Biochemist: The target is a Knr4/Smi1-like domain-containing protein from Granulicella aggregans, and the binder is a 92-residue minibinder.

Target sequence: MSLLIASSRVSLPTQYLDLLRYSNGGEGPLALEPLWFALYSTSECIELFHSDSAVATSFPGFVFFGTNGGLEMIGFAITTDAPWRIVMLDPIAGTSSCVEIAPDISAFIRQIGVEG

Starting design: MKSLDKSGKVSVEGDTVRIEITINGVKLVQNVKISEIREKAFTLKEKKKLAKQLSEKLSDYSYDEILSTLRIAYPEAIIEIAKLFKELRELQ

Here is the predicted structure of the unmutated complex.
Amino acid sequence: MSLLIASSRVSLPTQYLDLLRYSNGGEGPLALEPLWFALYSTSECIELFHSDSAVATSFPGFVFFGTNGGLEMIGFAITTDAPWRIVMLDPIAGTSSCVEIAPDISAFIRQIGVEG
Amino acid sequence: MKSLDKSGKVSVEGDTVRIEITINGVKLVQNVKISEIREKAFTLKEKKKLAKQLSEKLSDYSYDEILSTLRIAYPEAIIEIAKLFKELRELQ
């Protein structure tokens, strides 16, 4: 946990950190679009958060913590102040493909049925 | 703790994108038509199947270690595909 926090370029919401403590990763259906989620574990996020990773350098306005089980990535849109929207983004289409899937992390956690 | 060496290559030939992921010397190759890349990009279900197969070949590593490595390697490959799409548009 402490290495993840140190690796993040933003202050991660406590509700997200609590989700990782409850379930380090996981996957399941969503009630909204997308129909599926697949969360990265703590160790996977540390790799993605590396400053020289292709993800971090290509999408600096976002902090991704999962996927829809395909190529689309799910994460925080950090271009504004916290609390951040939860968005899904097709990395091939780029930032123009960004869609909101929840207004904040607490709402996202409620959609996946996990106590936040 | 054992580390897994990983690398990726992406290339285009005609209407086909070749995605090559190498994990500790074992190559995984996916050939996908440009028009189908979004629907047939390497899904989590396919990564799980490959991790199971690779765990038999990479016996020093657990299924979970191999799966995590695959999940991290493929976002980089997808970003390389996005760069290729931009270059192709610029060539007219």

How does this design sit on the target?

Structural biologist: Every structure and outcome here is predicted, with no binding measurements behind it. The binder's second helix supplies most contacts. Its S68, R71 and I72 gather around target E44, while I78, I79, A82 and F85 cover a largely hydrophobic patch including target F59, L71, P91 and I92. From the first helix, L44 meets target G69 and K48 pairs with target E27. Binder R38, in a loop, forms a salt bridge with target D90.

Biochemist: What is Y74H likely to do to binding?

Structural biologist: Likely diminish it greatly. Binder Y74, in the second helix, has no steady target contact, yet with histidine there the complex cannot be placed reliably. The contacts don't explain this.

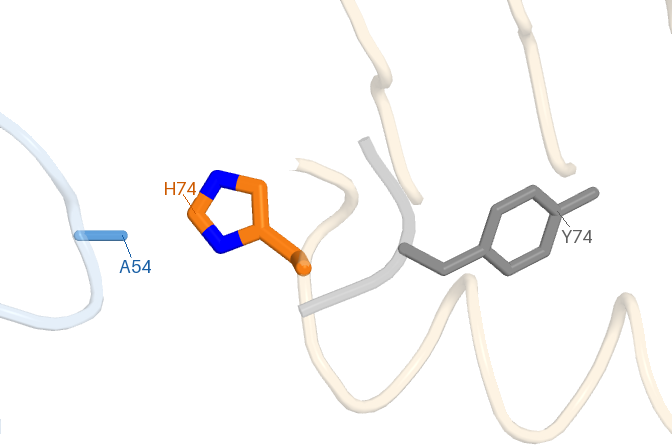
Y74H laid onto the earlier pose near target A54, with the old side chain gray, the new one orange and target residues blue. Each close-up shows one of several predicted models, with close polar atoms joined by dashes; the text follows the consensus of the predictions, so the two can differ.

Biochemist: Can R38F+I72V out-bind the best design so far?

Structural biologist: No, it is predicted to fall far short, with no dependable pose. Phenylalanine cannot keep the salt bridge to target D90, and valine offers less reach than I72, which rests against target E44, E47 and L48. Either could be responsible.

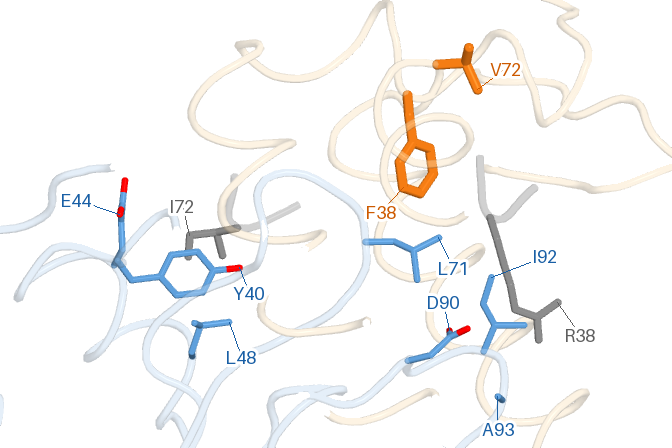
R38F and I72V laid onto the earlier pose, with target E44, L48, L71, D90 and I92.

Biochemist: Does R38L+I81Y+F85L give the target a stronger partner?

Structural biologist: No, a weaker one in the prediction, and its placement is uncertain. All three positions border target I92: R38 and F85 lie against it, and I81 grazes it. The mutations may reshape that cover while also removing the charge facing target D90.

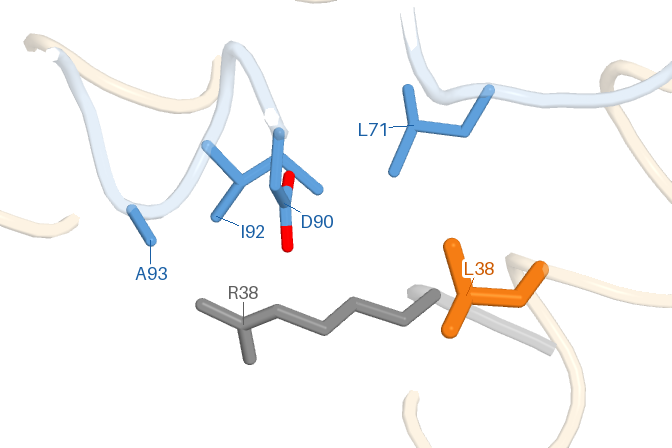
R38L with target L71, D90, I92 and A93.

Biochemist: Summarise the binding consequence of R38L+I78L+A82V.

Structural biologist: Sharply reduced predicted binding, without a settled pose. Binder I78 fits against target L71, P91 and I92, and A82 against I92. Different branching and extra bulk might crowd this patch, but the design also gives up the arginine, so the causes are entangled.

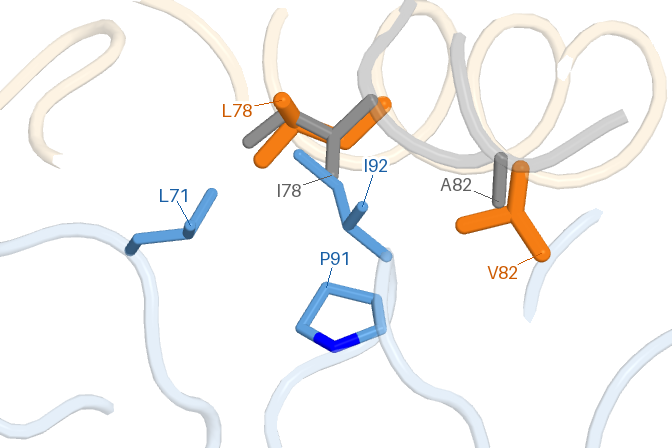
I78L and A82V with target L71, P91 and I92.

Biochemist: V12E: good idea or bad idea for binding?

Structural biologist: Bad idea; predicted binding drops steeply and no clear pose emerges. V12 lies in the binder's first strand and makes no lasting target contact. Perhaps a charge there disturbs the binder's own fold.

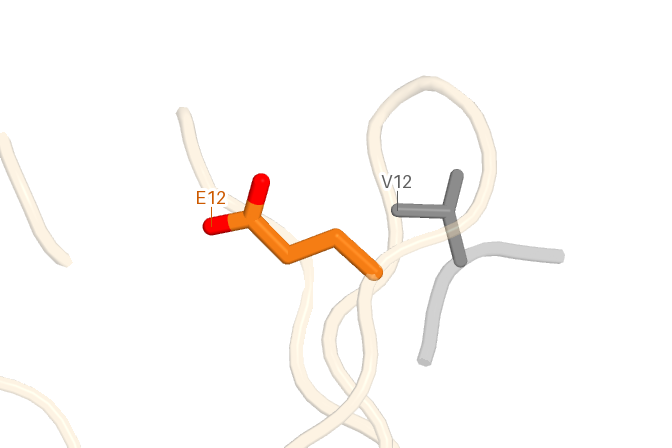
V12E laid onto the earlier pose, with no target residue close enough to draw.

Biochemist: What should K6D+R71Y+I79V do to binding?

Structural biologist: Likely diminish it, and the docking becomes unreliable. Binder R71 hydrogen-bonds to the backbone of target A38 and L39, leans on Y40 and pairs with E44, a network tyrosine is unlikely to reproduce. K6D also puts an acid where lysine brushes target E47, and I79V shortens the side chain meeting target A54, S58 and F59.

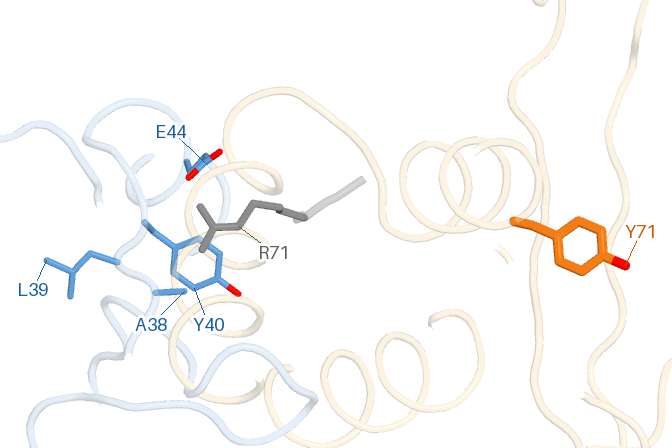
R71Y laid onto the earlier pose, with target A38, L39, Y40 and E44.

Biochemist: Can R38H out-bind the best design so far?

Structural biologist: No, it roughly ties in the prediction. Histidine still touches target L71, loses I92, and replaces the salt bridge to D90 with a hydrogen bond. A suitable polar partner for that aspartate seems sufficient. The mutation is not kept.

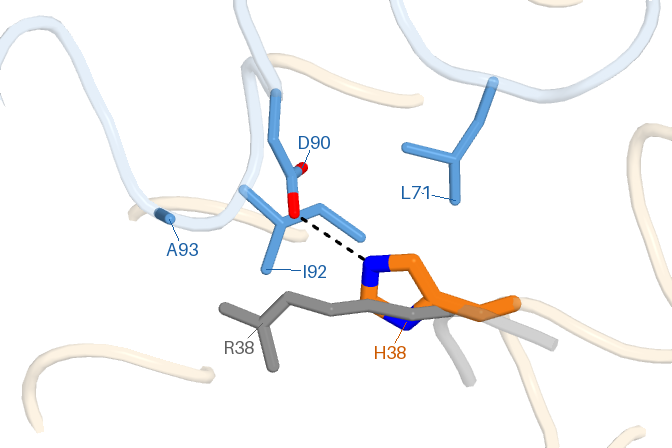
R38H with target L71, D90, I92 and A93.

Biochemist: Does K48Y+F85Y make a stronger partner?

Structural biologist: No, it is modelled as a far weaker one, with no trustworthy arrangement. K48Y removes the positive charge paired with target E27, and F85Y adds a hydroxyl to the ring resting on target I92. Either may be costly.

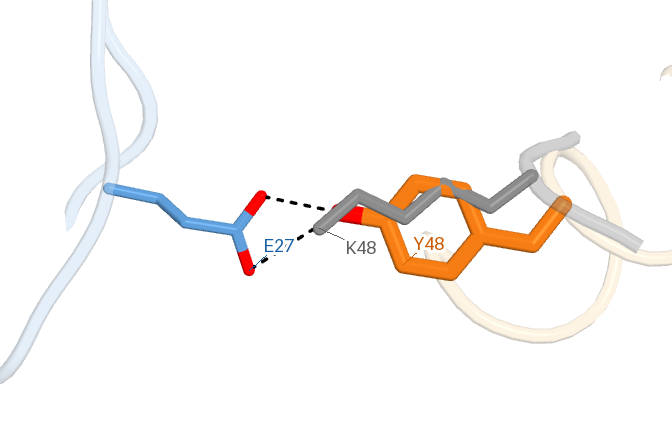
K48Y with target E27.

Biochemist: Summarise the consequence of I79L.

Structural biologist: Essentially unaltered predicted binding. Leucine meets target A54, S58 and F59 just as isoleucine does, so this spot appears to accept either shape. The starting design remains the best design so far.

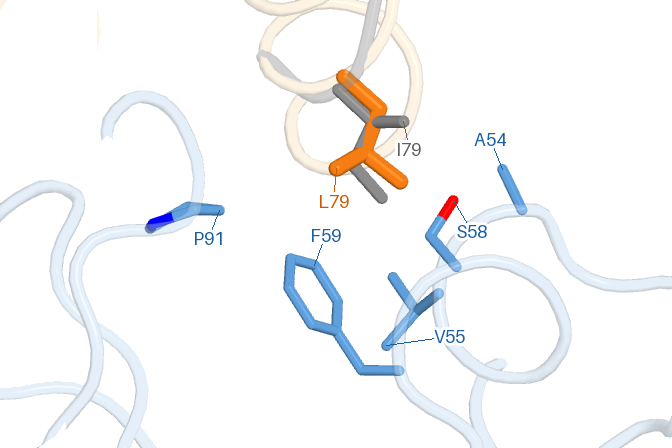
I79L with target A54, V55, S58, F59 and P91.

Biochemist: R38W+S68T: good idea or bad?

Structural biologist: Bad idea; computed binding falls a long way, and the pose is unresolved. Tryptophan puts a large, uncharged ring in place of the partner for target D90. Threonine retains the hydroxyl that S68 offers target E44, but adds a methyl at a close contact.

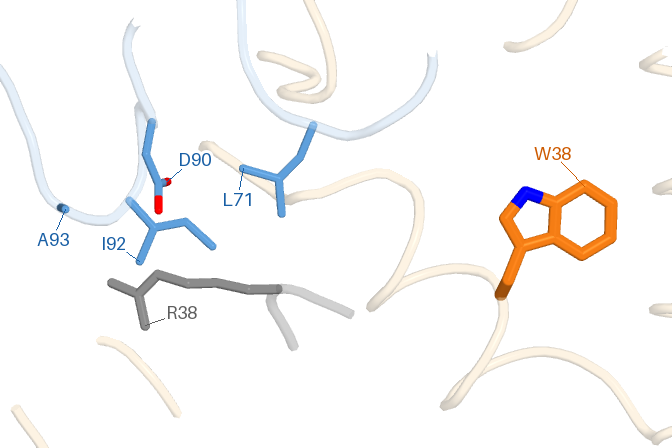
R38W laid onto the earlier pose, with target L71, D90, I92 and A93.

Biochemist: What is L44V+K48H+I72H likely to do?

Structural biologist: Likely diminish binding severely, leaving no convincing pose. Binder L44 lies against target G69 and shares a backbone hydrogen bond with it, and valine may sit less well in that helix. The histidines replace a dependable charge opposite target E27 and a hydrophobic contact with target L48. Their separate effects are unknown.

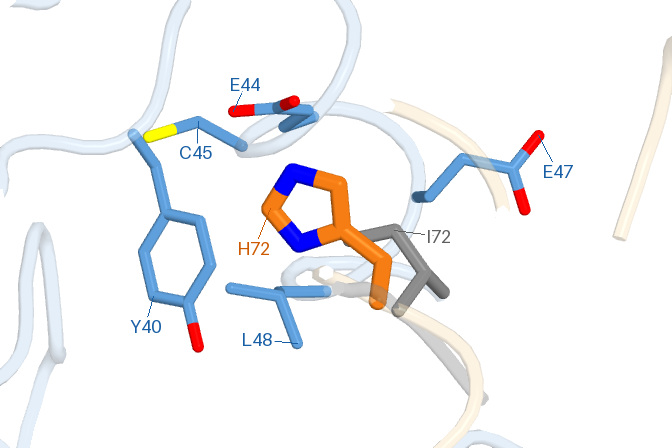
I72H laid onto the earlier pose, with target Y40, E44, C45, E47 and L48.

Biochemist: Can R38W alone out-bind the best design so far?

Structural biologist: No, it falls far short in the prediction, again without a reliable pose. So tryptophan does harm even without S68T. Since histidine is tolerated, the likely trouble is a ring too large, or poorly arranged, to sit by target L71 and satisfy D90.

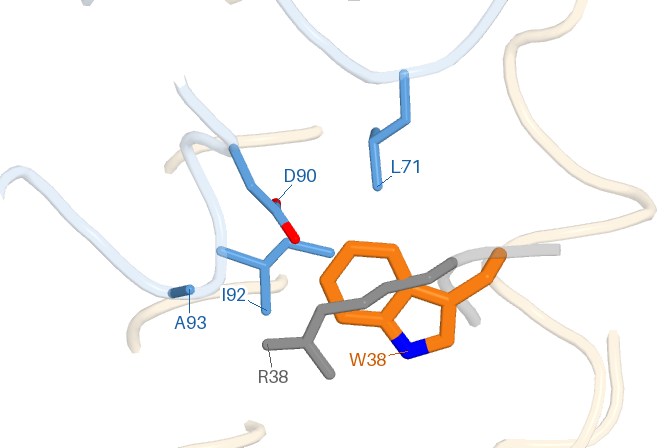
R38W with target L71, D90, I92 and A93.

Biochemist: Does R71I give the target a stronger partner?

Structural biologist: No, a much weaker one is predicted, with no well-defined complex. Isoleucine can neither donate side-chain hydrogen bonds to the backbone of target A38 and L39 nor pair with E44. This single mutation suggests that arginine's polar network anchors the helix.

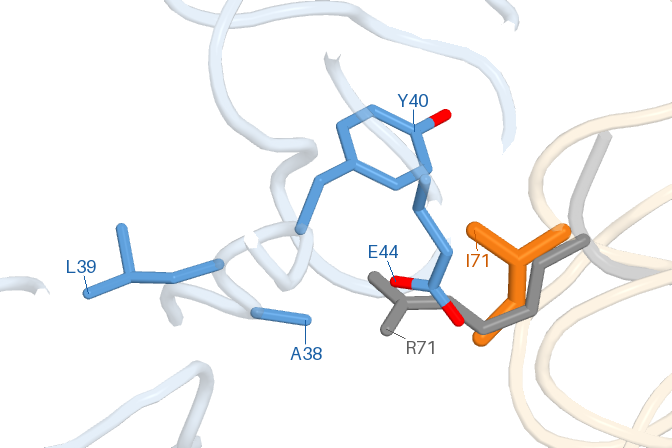
R71I laid onto the earlier pose, with target A38, L39, Y40 and E44.

Biochemist: Summarise the consequence of L44M+P75A.

Structural biologist: Greatly enhanced predicted binding, making this the best design so far. Methionine keeps both interactions with target G69 and also reaches target A38. Binder position 75 only skims the target before and after, but replacing proline may relax the second helix. Along it, A82 shifts from target I92 to P91 and R89 gains a hydrogen bond to the I92 backbone, while I72 loses target L48 and I79 loses S58. Neither mutation can claim the credit alone, and both carry forward.

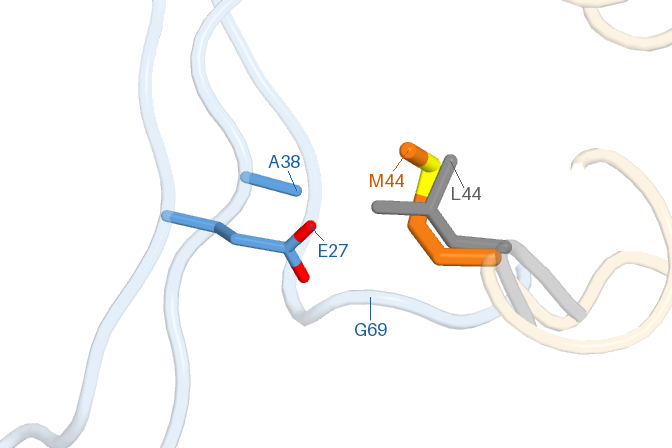
L44M with target E27, A38 and G69.

Biochemist: F42Y+R71E on top of that: good idea or bad?

Structural biologist: Bad idea; predicted binding drops. Glutamate abandons the arginine's network and sets a negative charge beside target E44, which probably repels it. In the binder's loop, tyrosine loses the contact F42 makes with target L71. M44 also slips off target A38, though A75 gains target L48.

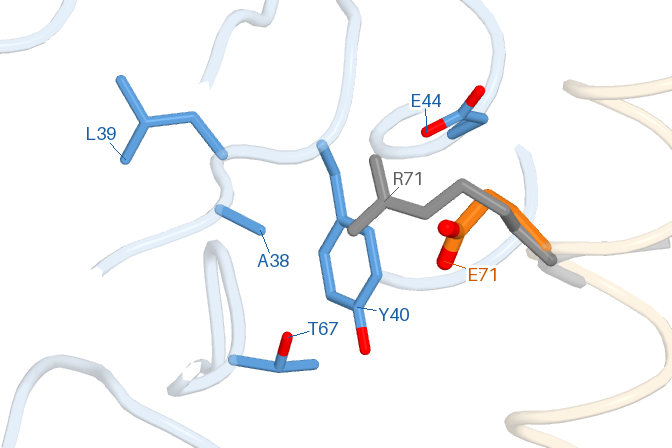
R71E with target A38, L39, Y40, E44 and T67.

Biochemist: What is Y74H likely to do in the design carrying L44M+P75A?

Structural biologist: Likely enhance binding, and it becomes the best design so far. Neither tyrosine nor histidine steadily touches the target, so the effect looks indirect. Binder M44 gains target E27, I72 regains L48 and I79 regains S58, while A82 loses P91. The same mutation fares very badly in the starting design, so context matters, perhaps through the neighbouring P75A.

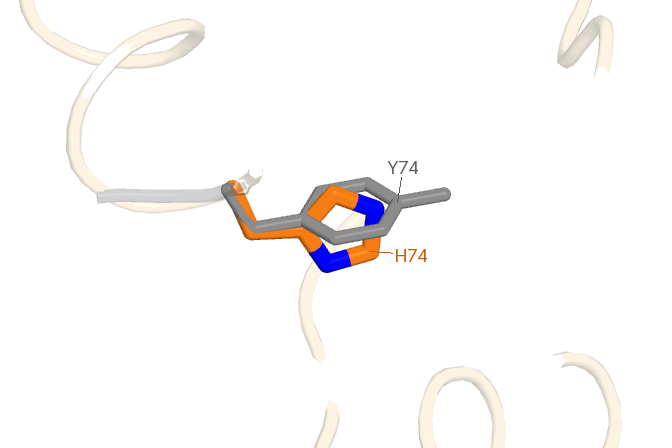
Y74H, with no target residue close enough to draw.

Biochemist: Can K2P+K6R+R38K out-bind the best design so far?

Structural biologist: Yes, it is predicted to, and all three mutations are kept. K38 preserves the contact with target L71 and the salt bridge to D90, and now also lies snugly against D90. R6, in the first strand, maintains the salt bridge that K6 makes with target E47 by this stage. Position 2 stays clear of the target, and binder I72 loses target L48. Both charge pairs survive, but the source of the gain is unclear.

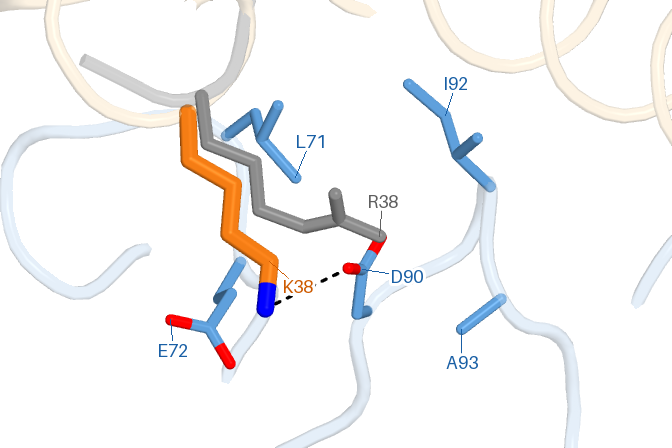
R38K with target L71, E72, D90, I92 and A93.

Biochemist: Does M44L+I72V+A73I make a stronger partner?

Structural biologist: No, a weaker one by prediction, so it is dropped. Leucine keeps target E27 but loses A38 and G69, including the backbone hydrogen bond. V72 still meets target E44 and E47, and position 73 makes no steady contact either way. Binder K48 loses its salt bridge and R71 its hydrogen bonds to the target backbone, which probably outweighs some new packing along the second helix. No single mutation can be blamed.

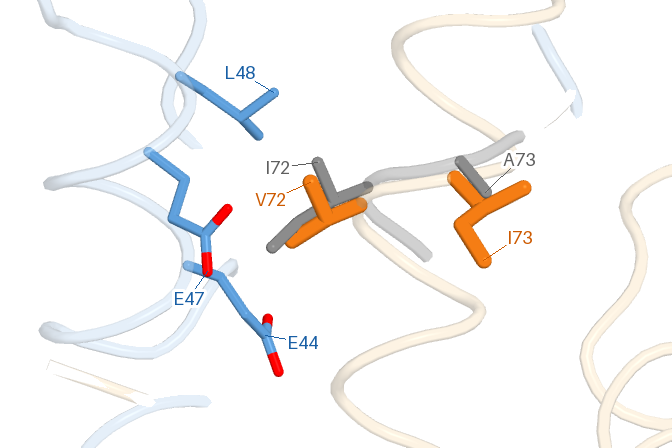
I72V and A73I with target E44, E47 and L48.

Biochemist: Which design is best overall?

Structural biologist: The one carrying K2P+K6R+R38K+L44M+Y74H+P75A. Its modelled interface is confident, and it is predicted to bind far better than the start.

Final design: MPSLDRSGKVSVEGDTVRIEITINGVKLVQNVKISEIKEKAFTMKEKKKLAKQLSEKLSDYSYDEILSTLRIAHAEAIIEIAKLFKELRELQ

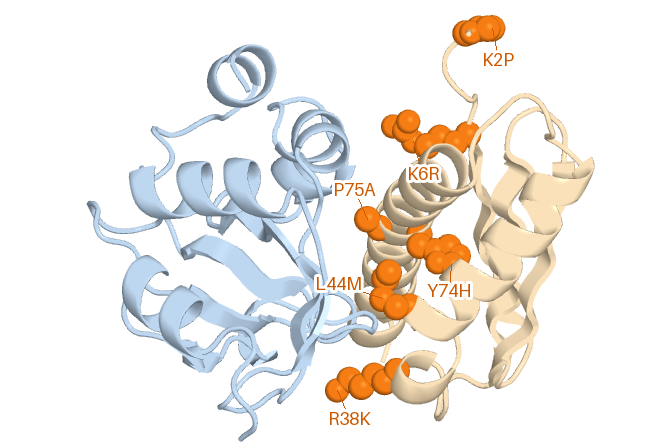
The whole final complex, with the target pale blue, the binder pale orange and side chains that differ from the start as orange spheres.

Biochemist: So what does this target want from a binder?

Structural biologist: The predictions favor positive side chains facing its acids: binder R6 at target E47, K38 at D90, K48 at E27, and R71 at E44. R71 also bonds to the target backbone, with S68 and I72 supporting it around target E44. At binder position 38, arginine, lysine or histidine can serve.

They also favor hydrophobic cover: binder I37, F42 and I78 on target L71, isoleucine or leucine at 79 against target A54 and F59, and I81 and F85 on target I92, whose backbone bonds to binder R89. Methionine at binder 44, spanning target E27, A38 and G69, is favored together with alanine at 75, and histidine at 74 helps only in that setting.

They argue against tryptophan at binder 38, isoleucine at 71 and glutamate at 12. An acid facing target E44 and purely hydrophobic residues facing D90 also look unfavorable, though that evidence comes from combined mutations.